# Side-chain swaps in a minibinder against an Apea-like HEPN domain-containing protein

The target was an Apea-like HEPN domain-containing protein from Pseudomonadota.

Target sequence: MPWTLGLVEAMGAVELIDRLNLETKNRIILILLDSNFEIALKEFIVHRSDLFPFPKYNDAKIAEIFSKRHLVLNEIKSRVDIPKELIEKAKHYYGLRNKFIHERATVDVTDRDIKNYRAVVAKTLNILFDLNFPKSA

Starting binder sequence: MSADEFAREIMRALLSVLFRVARGDISSEEARRELSAVARKIESSPHASEEVRLLFEGVAELAERIEELRRVFSEYRLN

Backbone model:
Amino acid sequence: MPWTLGLVEAMGAVELIDRLNLETKNRIILILLDSNFEIALKEFIVHRSDLFPFPKYNDAKIAEIFSKRHLVLNEIKSRVDIPKELIEKAKHYYGLRNKFIHERATVDVTDRDIKNYRAVVAKTLNILFDLNFPKSA
Amino acid sequence: MSADEFAREIMRALLSVLFRVARGDISSEEARRELSAVARKIESSPHASEEVRLLFEGVAELAERIEELRRVFSEYRLN
């Protein structure tokens, strides 16, 4: 299966879950969205060897970059023309996810947070992979 | 198996169930059984990261609410 098909499926699942009346809805969406975003960002670096060529991007370098979300985002921004505001928002919502994981009893993930993070992910993926979210499919 | 590999396996399994429900390719009982199995796999695995373990509660709720899931997905996707 093409790895980009998995990204489309994940974003579709997020949209469907958002329509459910579940107590855990926003928590499910946040985790699915963030996990698939991370996978997509890493796969972009691995897939685009024309932008991230050997020998600079050897196994040790890739492991170093993959160790922190901020390094992944910064490395991609160095090679792809992504609006600065979009990168800063991506870092912001990663921070929210980290707070939720560590402090979930005191951190509320609102409908607005989810809406905004979905938009950030969709815009970033559209730039990186020429995807059209939301797309009628 | 690494934590990353386990996370991808869990996500793949979850998405597979959700889309088969949306397409009408799976009964509510089969879907509930598969979602419960995903939840148990998360709960029992030494490879589950903290992030994946937090998904357990959501997967369990999806299984519990399978008829609502089926209704909403059917209305949204099939017609």

All structures and binding effects described here were computed, not measured.

## 1. Arg77→Ala

The first trial shortened Arg77, a residue on the binder's helix 4 with no stable target contact, to alanine. Predicted affinity was neither raised nor lowered, and the starting sequence remained the working design. Alanine made no stable contact either, suggesting that the arginine's charge contributed little.

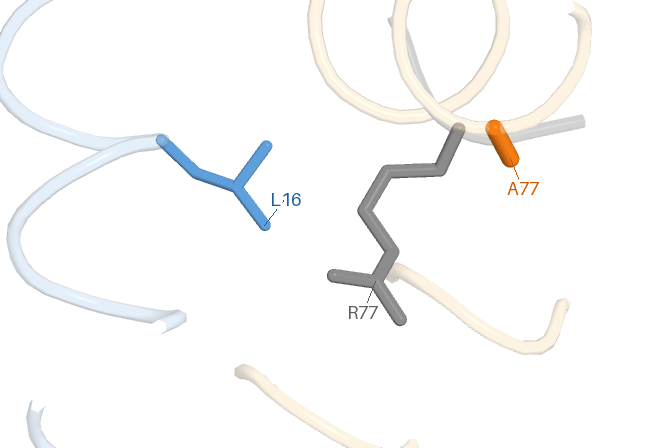
Arg77→Ala, with the old side chain in gray, the new one in orange and target Leu16 in blue. In every panel, a dashed line is a polar contact in that particular model; the text counts only contacts that most of the models share.

## 2. Glu61→Gly

Glycine replaced Glu61 on helix 3, which had rested against target Leu22 and Glu23 and hydrogen-bonded to Thr24 and the backbone of Glu23 and Thr24. The swap worsened predicted binding and was dropped. The variant could not be placed reliably on the target. Glycine has no side chain to accept those hydrogen bonds and also tends to destabilize helices, so either effect may have contributed.

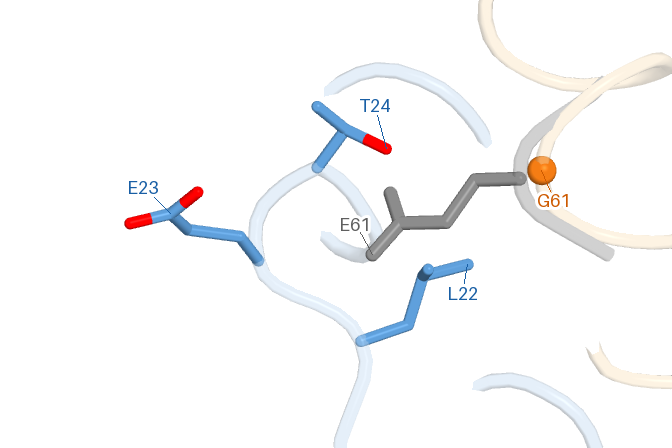
Glu61→Gly beside target Leu22, Glu23 and Thr24.

## 3. Glu51→Leu/Leu62→Ala

Both swaps fell on helix 3. Glu51 had touched target Ile31 and Ile101, hydrogen-bonded to Ser35 and formed a salt bridge with Arg97, close to the like-charged Asp34. Leu62 had lain against target Leu22 and Ile28.

Modeling suggested that the pair loosened binding relative to the working design, and it was discarded. No dependable arrangement of the complex emerged. Loss of the salt bridge or of hydrophobic bulk could have been responsible.

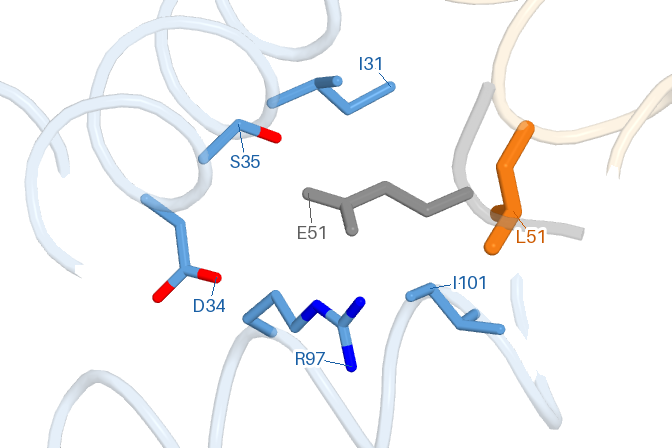
Glu51→Leu, overlaid on the earlier design's pose, with target Ile31, Asp34, Ser35, Arg97 and Ile101.

## 4. Ala48→Asp/Glu61→Ala/Glu68→Asp

This trial changed Ala48, a loop residue without a steady partner; Glu61, which met target residues Leu22 to Thr24; and Glu68 on helix 4, which hydrogen-bonded to the backbone of target Asn21. What followed was a predicted impairment of binding, and the swaps were not kept. The binder's placement became uncertain. Removing one carboxylate and shortening the reach of another may have cost hydrogen bonds, although no swap was isolated.

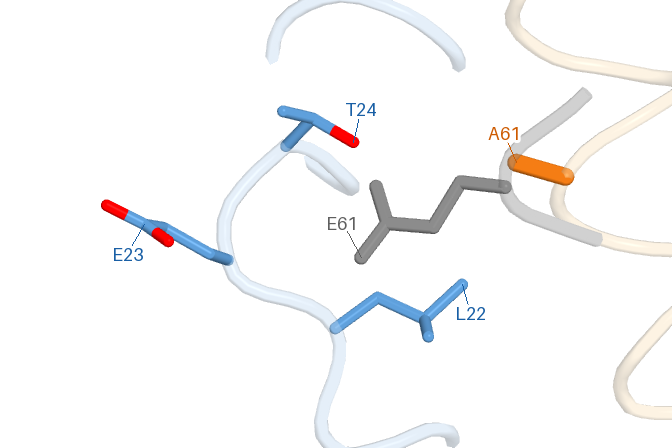
Glu61→Ala with target Leu22, Glu23 and Thr24.

## 5. Glu50→Ala/Phe73→Trp/Tyr76→Arg

Before these swaps, Glu50 on helix 3 had touched target Ile101. On helix 4, Phe73 had met target Leu16 and Leu20, while Tyr76 had lain along Glu15, Leu16 and Arg19, hydrogen-bonding to Glu15.

Computed binding deteriorated, so the working design stood. The new contacts could not be assigned with confidence. A bulkier ring at position 73 or the loss of one at 76 might have disturbed the fit, but the Glu50 swap could not be excluded.

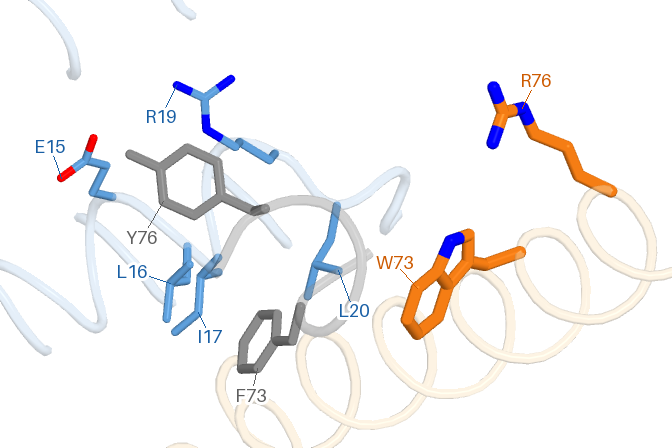
Tyr76→Arg/Phe73→Trp, overlaid on the earlier design's pose, with target Glu15, Leu16, Ile17, Arg19 and Leu20.

## 6. Arg65→His

Histidine replaced Arg65, in the loop between helices 3 and 4, where arginine had touched target Leu22 and hydrogen-bonded to the Asn21 backbone. The variant's predicted hold on the target was firmer, and it became the working design. His65 kept the Leu22 contact without the hydrogen bond. A compact, largely neutral ring may have suited that hydrophobic neighbor better than a long, charged chain.

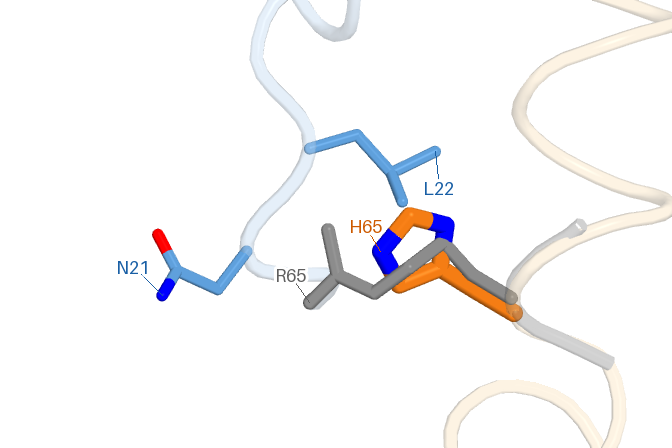
Arg65→His beside target Asn21 and Leu22.

## 7. Glu51→Tyr/Glu61→Asn/Phe73→Leu

The swaps removed Glu51, whose target partners included Ser35 and Arg97; Glu61, which hydrogen-bonded to target Glu23 and Thr24; and Phe73, which touched target Leu16. Predicted affinity was greatly lowered, and the variant was set aside. It had no reliable bound position. Losing both carboxylates plausibly weakened separate polar attachments, though each swap's share was unresolved.

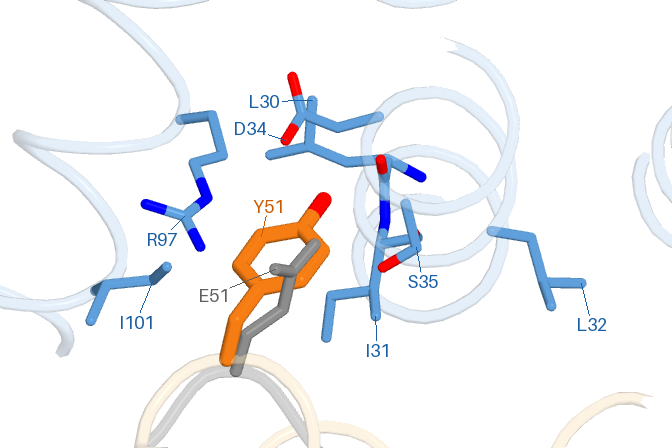
Glu51→Tyr, overlaid on the earlier design's pose, with target residues including Ile31, Asp34, Ser35 and Arg97.

## 8. Phe73→Leu

Here Phe73, on helix 4 against target Leu16, was changed to leucine alone. This worsened modeled binding, and phenylalanine stayed. Leu73 still reached Leu16, but binder Phe19 lost its contact with target Ala13. The larger aromatic side chain may have helped seat the binder in a way that leucine could not.

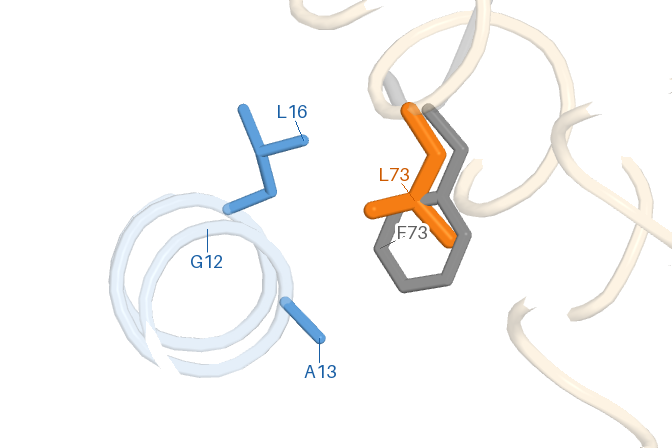
Phe73→Leu, with the old binder overlaid on the new pose, near target Gly12, Ala13 and Leu16.

## 9. Arg77→Met

Methionine replaced Arg77, which still had no lasting target contact. The modeled complex suggested tighter binding, and the swap joined His65 in the working design. Met77 found no steady partner either, so the contacts did not explain the gain. Charge removal alone seemed insufficient, since alanine had made no difference in trial 1.

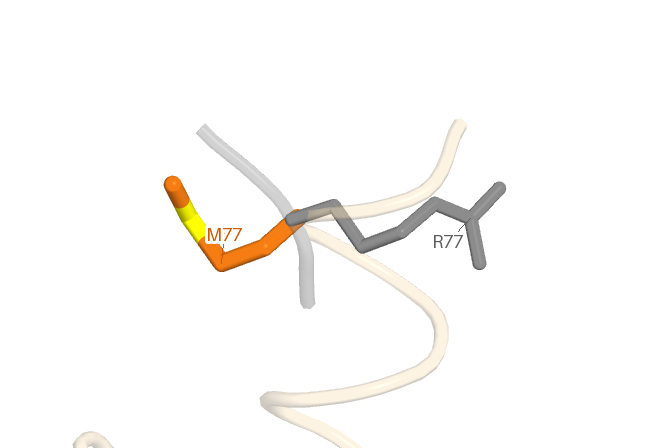
Arg77→Met, with no target residue near enough to be drawn.

## 10. Met11→Lys/Leu15→Ile/Val72→Ala

On helix 1, Met11 had only grazed target Ile31, Leu32 and Ser35, and Leu15 had touched target Ala10. On helix 4, Val72 had met target Arg19 and Leu20. Swapping all three brought a large predicted enhancement of binding, and they were carried forward together.

Lys11 settled against Leu32, Ile15 reached both Ala10 and Ala13, and Ala72 kept only Arg19. Binder Leu18 gained target Leu16 and Ile17, and binder Leu62 also gained Ile17. In exchange, the binder's Phe19, Glu51 and Glu61 lost their respective links to Glu9, Ser35 and Leu22. The binder apparently shifted toward better hydrophobic packing, but no single swap could be credited.

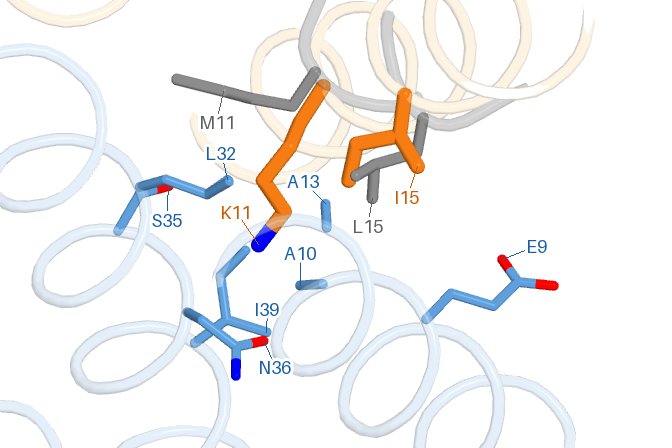
Leu15→Ile/Met11→Lys with target residues including Ala10, Ala13, Leu32 and Ser35.

## 11. Asn79→Gln

The binder's terminal Asn79, which only brushed target Arg19, was lengthened to glutamine. Predicted binding persisted essentially unchanged, and the swap was not adopted. Gln79 lay against Arg19 and hydrogen-bonded to both it and target Glu15. At a chain end, such bonds may barely repay the cost of displacing water and ordering a flexible residue.

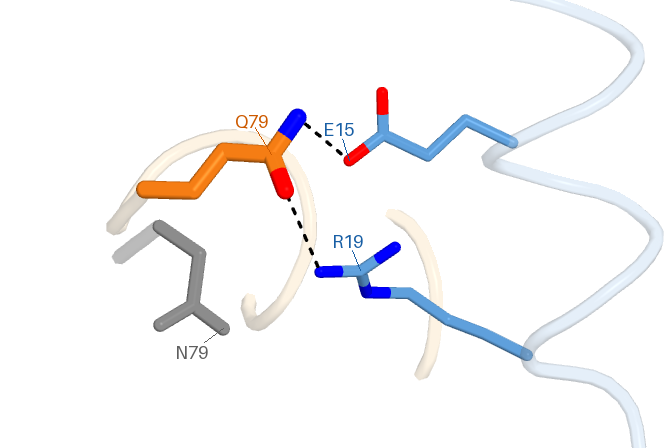
Asn79→Gln beside target Glu15 and Arg19.

## 12. Glu68→Gln/Tyr76→Glu

These swaps altered helix 4, where Glu68 had lightly touched target Leu20 and Asn21, and Tyr76 had covered target Gly12 and Glu15. Judged against the working design, the variant's predicted hold was far looser, and it was rejected.

Neither new residue kept a steady contact. Helix 1 lost contacts with target Leu32, Ala13 and Leu16 while gaining others with Phe66, Lys42 and Ser35. Repulsion between binder Glu76 and target Glu15 was a plausible cause, but the swap at position 68 could also have mattered.

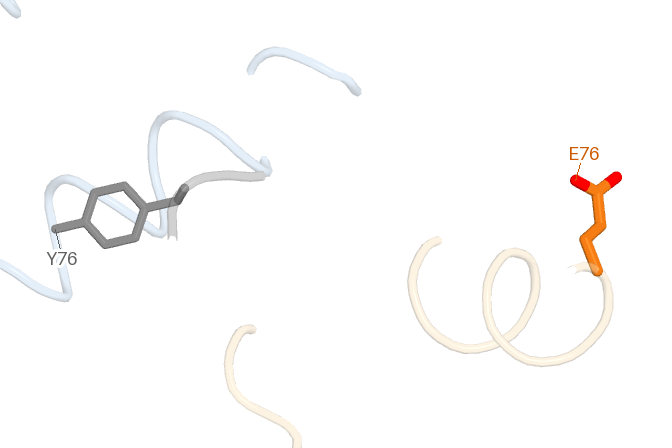
Tyr76→Glu, with the old binder overlaid on the new pose and no target residue near enough to be drawn.

## 13. Leu54→Asp

Aspartate replaced Leu54 on helix 3, which had nestled against target Ile31, Ile101 and Arg104. Predicted affinity was sharply lowered, and leucine was retained. Asp54 formed a salt bridge with Arg104 but lost both isoleucines, and helix 1 again gave up contacts with target Leu32, Ala13 and Leu16. The ion pair probably could not compensate for putting a charge on a hydrophobic patch.

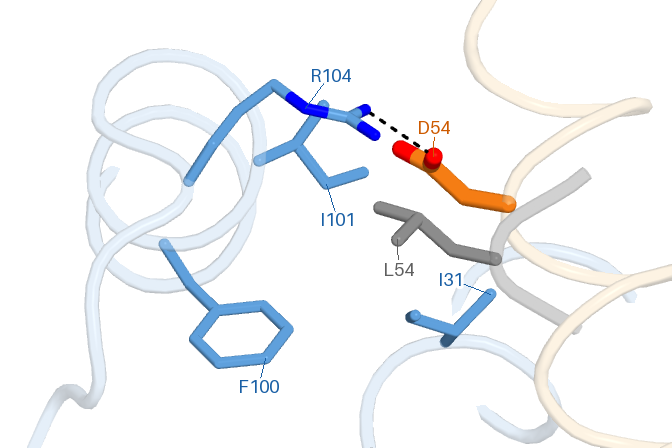
Leu54→Asp with target Ile31, Phe100, Ile101 and Arg104.

## 14. Glu68→Asp

Glu68, in marginal contact with target Leu20 and Asn21, was shortened by one methylene group. This greatly worsened computed binding and was not kept. Asp68 only skimmed Leu20. Binder Leu18 lost target Leu16, and binder Leu62 lost target Ile17 and Leu20, although other contacts appeared. The local change hardly explained so large an effect, which may instead have reflected the altered hydrophobic packing.

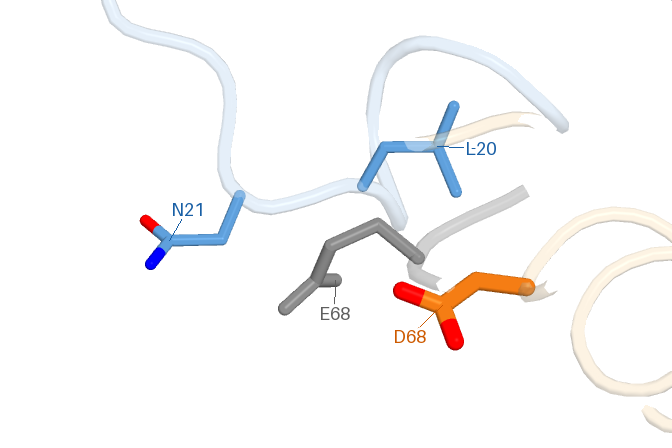
Glu68→Asp beside target Leu20 and Asn21.

## 15. Arg8→Tyr

Tyrosine replaced Arg8 on helix 1, which had leaned on target Ile39 and formed a salt bridge with Glu43. The modeled complex suggested no appreciable change in binding, so arginine remained. Tyr8 preserved the Ile39 contact without the salt bridge, implying that the charge pair was dispensable or that the ring made up for it.

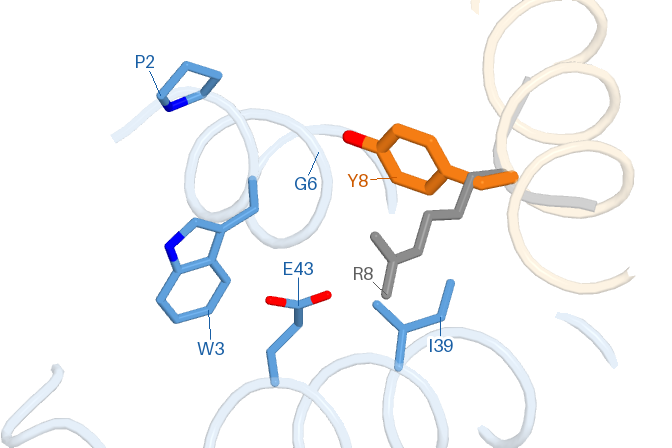
Arg8→Tyr with target Pro2, Trp3, Gly6, Ile39 and Glu43.

## 16. Lys11→Pro/Glu51→Asp/Ala72→Ile

This trial changed Lys11, which touched target Leu32; Glu51, which met target Ile31 and paired with Arg97 near Asp34; and Ala72, which touched target Arg19. A severe impairment of predicted binding followed, and the working design stood. No trustworthy bound arrangement was found. Proline could have distorted helix 1, aspartate could have fallen short of Arg97, and isoleucine could have crowded Arg19, but these possibilities were not separated.

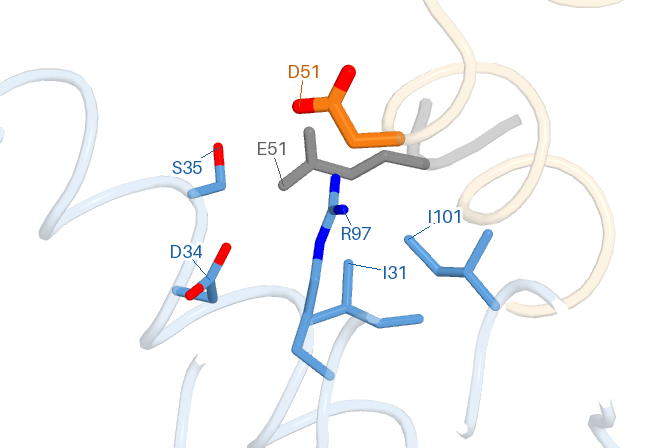
Glu51→Asp, overlaid on the earlier design's pose, with target Ile31, Asp34, Ser35, Arg97 and Ile101.

## 17. Phe73→Tyr/Asn79→Gln

Before this pair of swaps, Phe73 only grazed target Leu16, and Asn79 only grazed target Arg19. Predicted binding improved, and both swaps entered the working design. Tyr73 rested against Leu16, while Gln79 hydrogen-bonded to target Glu15 and Arg19. Because Asn79→Gln alone had been neutral in trial 11, the gain probably depended on tyrosine, by itself or together with glutamine.

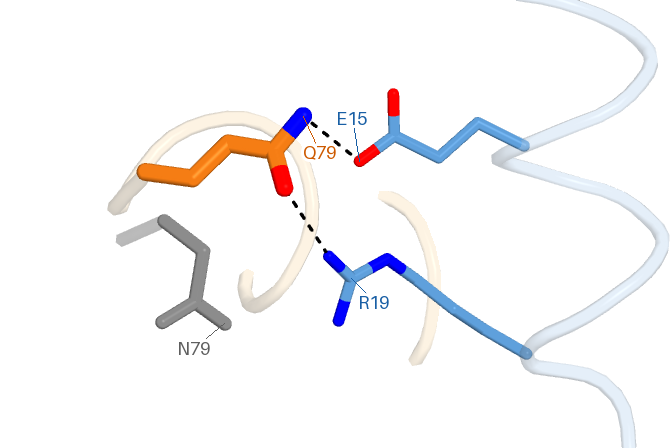
Asn79→Gln with target Glu15 and Arg19.

## 18. Leu62→Ile/Arg71→Trp

Isoleucine replaced Leu62, which sat on helix 3 against target Ile17, Leu20 and Ile28, and tryptophan replaced Arg71, which hydrogen-bonded from helix 4 to the backbone of target Arg19. The variant's computed hold was looser than that of the working design, and neither swap was kept.

Ile62 retained the same partners, whereas Trp71 had no stable one. Binder Lys11 and Ala72 lost their respective links to target Asn36 and Arg19, although binder Glu68 engaged Leu20 and Asn21. The contacts pointed toward the lost Arg71 hydrogen bond, but a cost from isoleucine's branching remained possible.

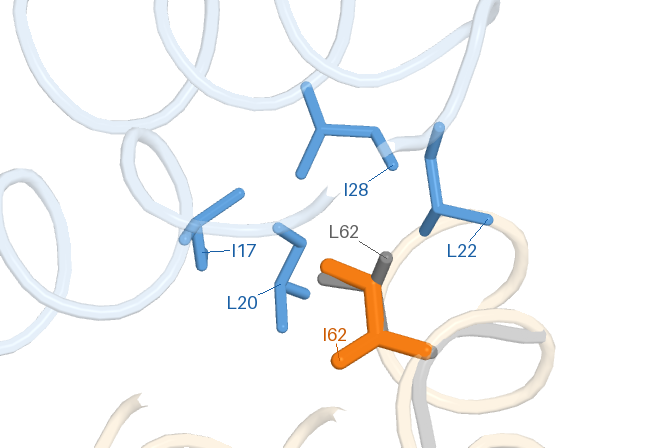
Leu62→Ile with target Ile17, Leu20, Leu22 and Ile28.

## The final design and the target's preferences

The best design came from trial 17 and carried Met11→Lys/Leu15→Ile/Arg65→His/Val72→Ala/Phe73→Tyr/Arg77→Met/Asn79→Gln. Its predicted binding was far better than that of the starting design, and its interface was modeled with confidence.

Final binder sequence: MSADEFAREIKRALISVLFRVARGDISSEEARRELSAVARKIESSPHASEEVRLLFEGVAELAEHIEELRRAYSEYMLQ

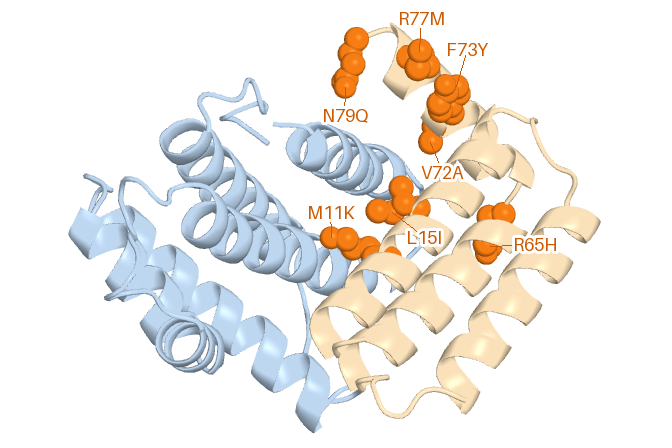
The final complex, with the target in pale blue, the binder in pale orange and side chains differing from the start as orange spheres.

The predictions favored a hydrophobic center. Binder Ile15, Leu18 and Phe19 covered the target helix from Glu9 to Ile17; Leu54 and Leu55 together covered target Ile31, Leu32 and Ile101; and Leu62 and Leu69 met the patch around target Leu20. Position 73 favored an aromatic ring against target Leu16, with tyrosine faring best, and position 65 favored histidine over arginine beside target Leu22. Lys11, Ile15 and Ala72 were favored as a set, and Met77 for reasons the contacts did not reveal.

Around that center, the predictions favored keeping a full-length glutamate at binder position 68. They also favored Glu61, which bonded to target Glu23 and Thr24 in earlier models but was not among the final contacts. Support for binder Glu51 opposite Arg97, Arg71 at the Arg19 backbone and Tyr76 over Gly12 and Glu15 was less direct, coming only from combined swaps. Positions 8 and 79 tolerated the alternatives tried.

The changes to avoid, on these predictions, were an acidic residue at position 54, glycine at 61, aspartate at 68 and leucine at 73. A new salt bridge or hydrogen bond did not by itself improve modeled binding, and the favored designs kept their hydrophobic contacts with the target seated.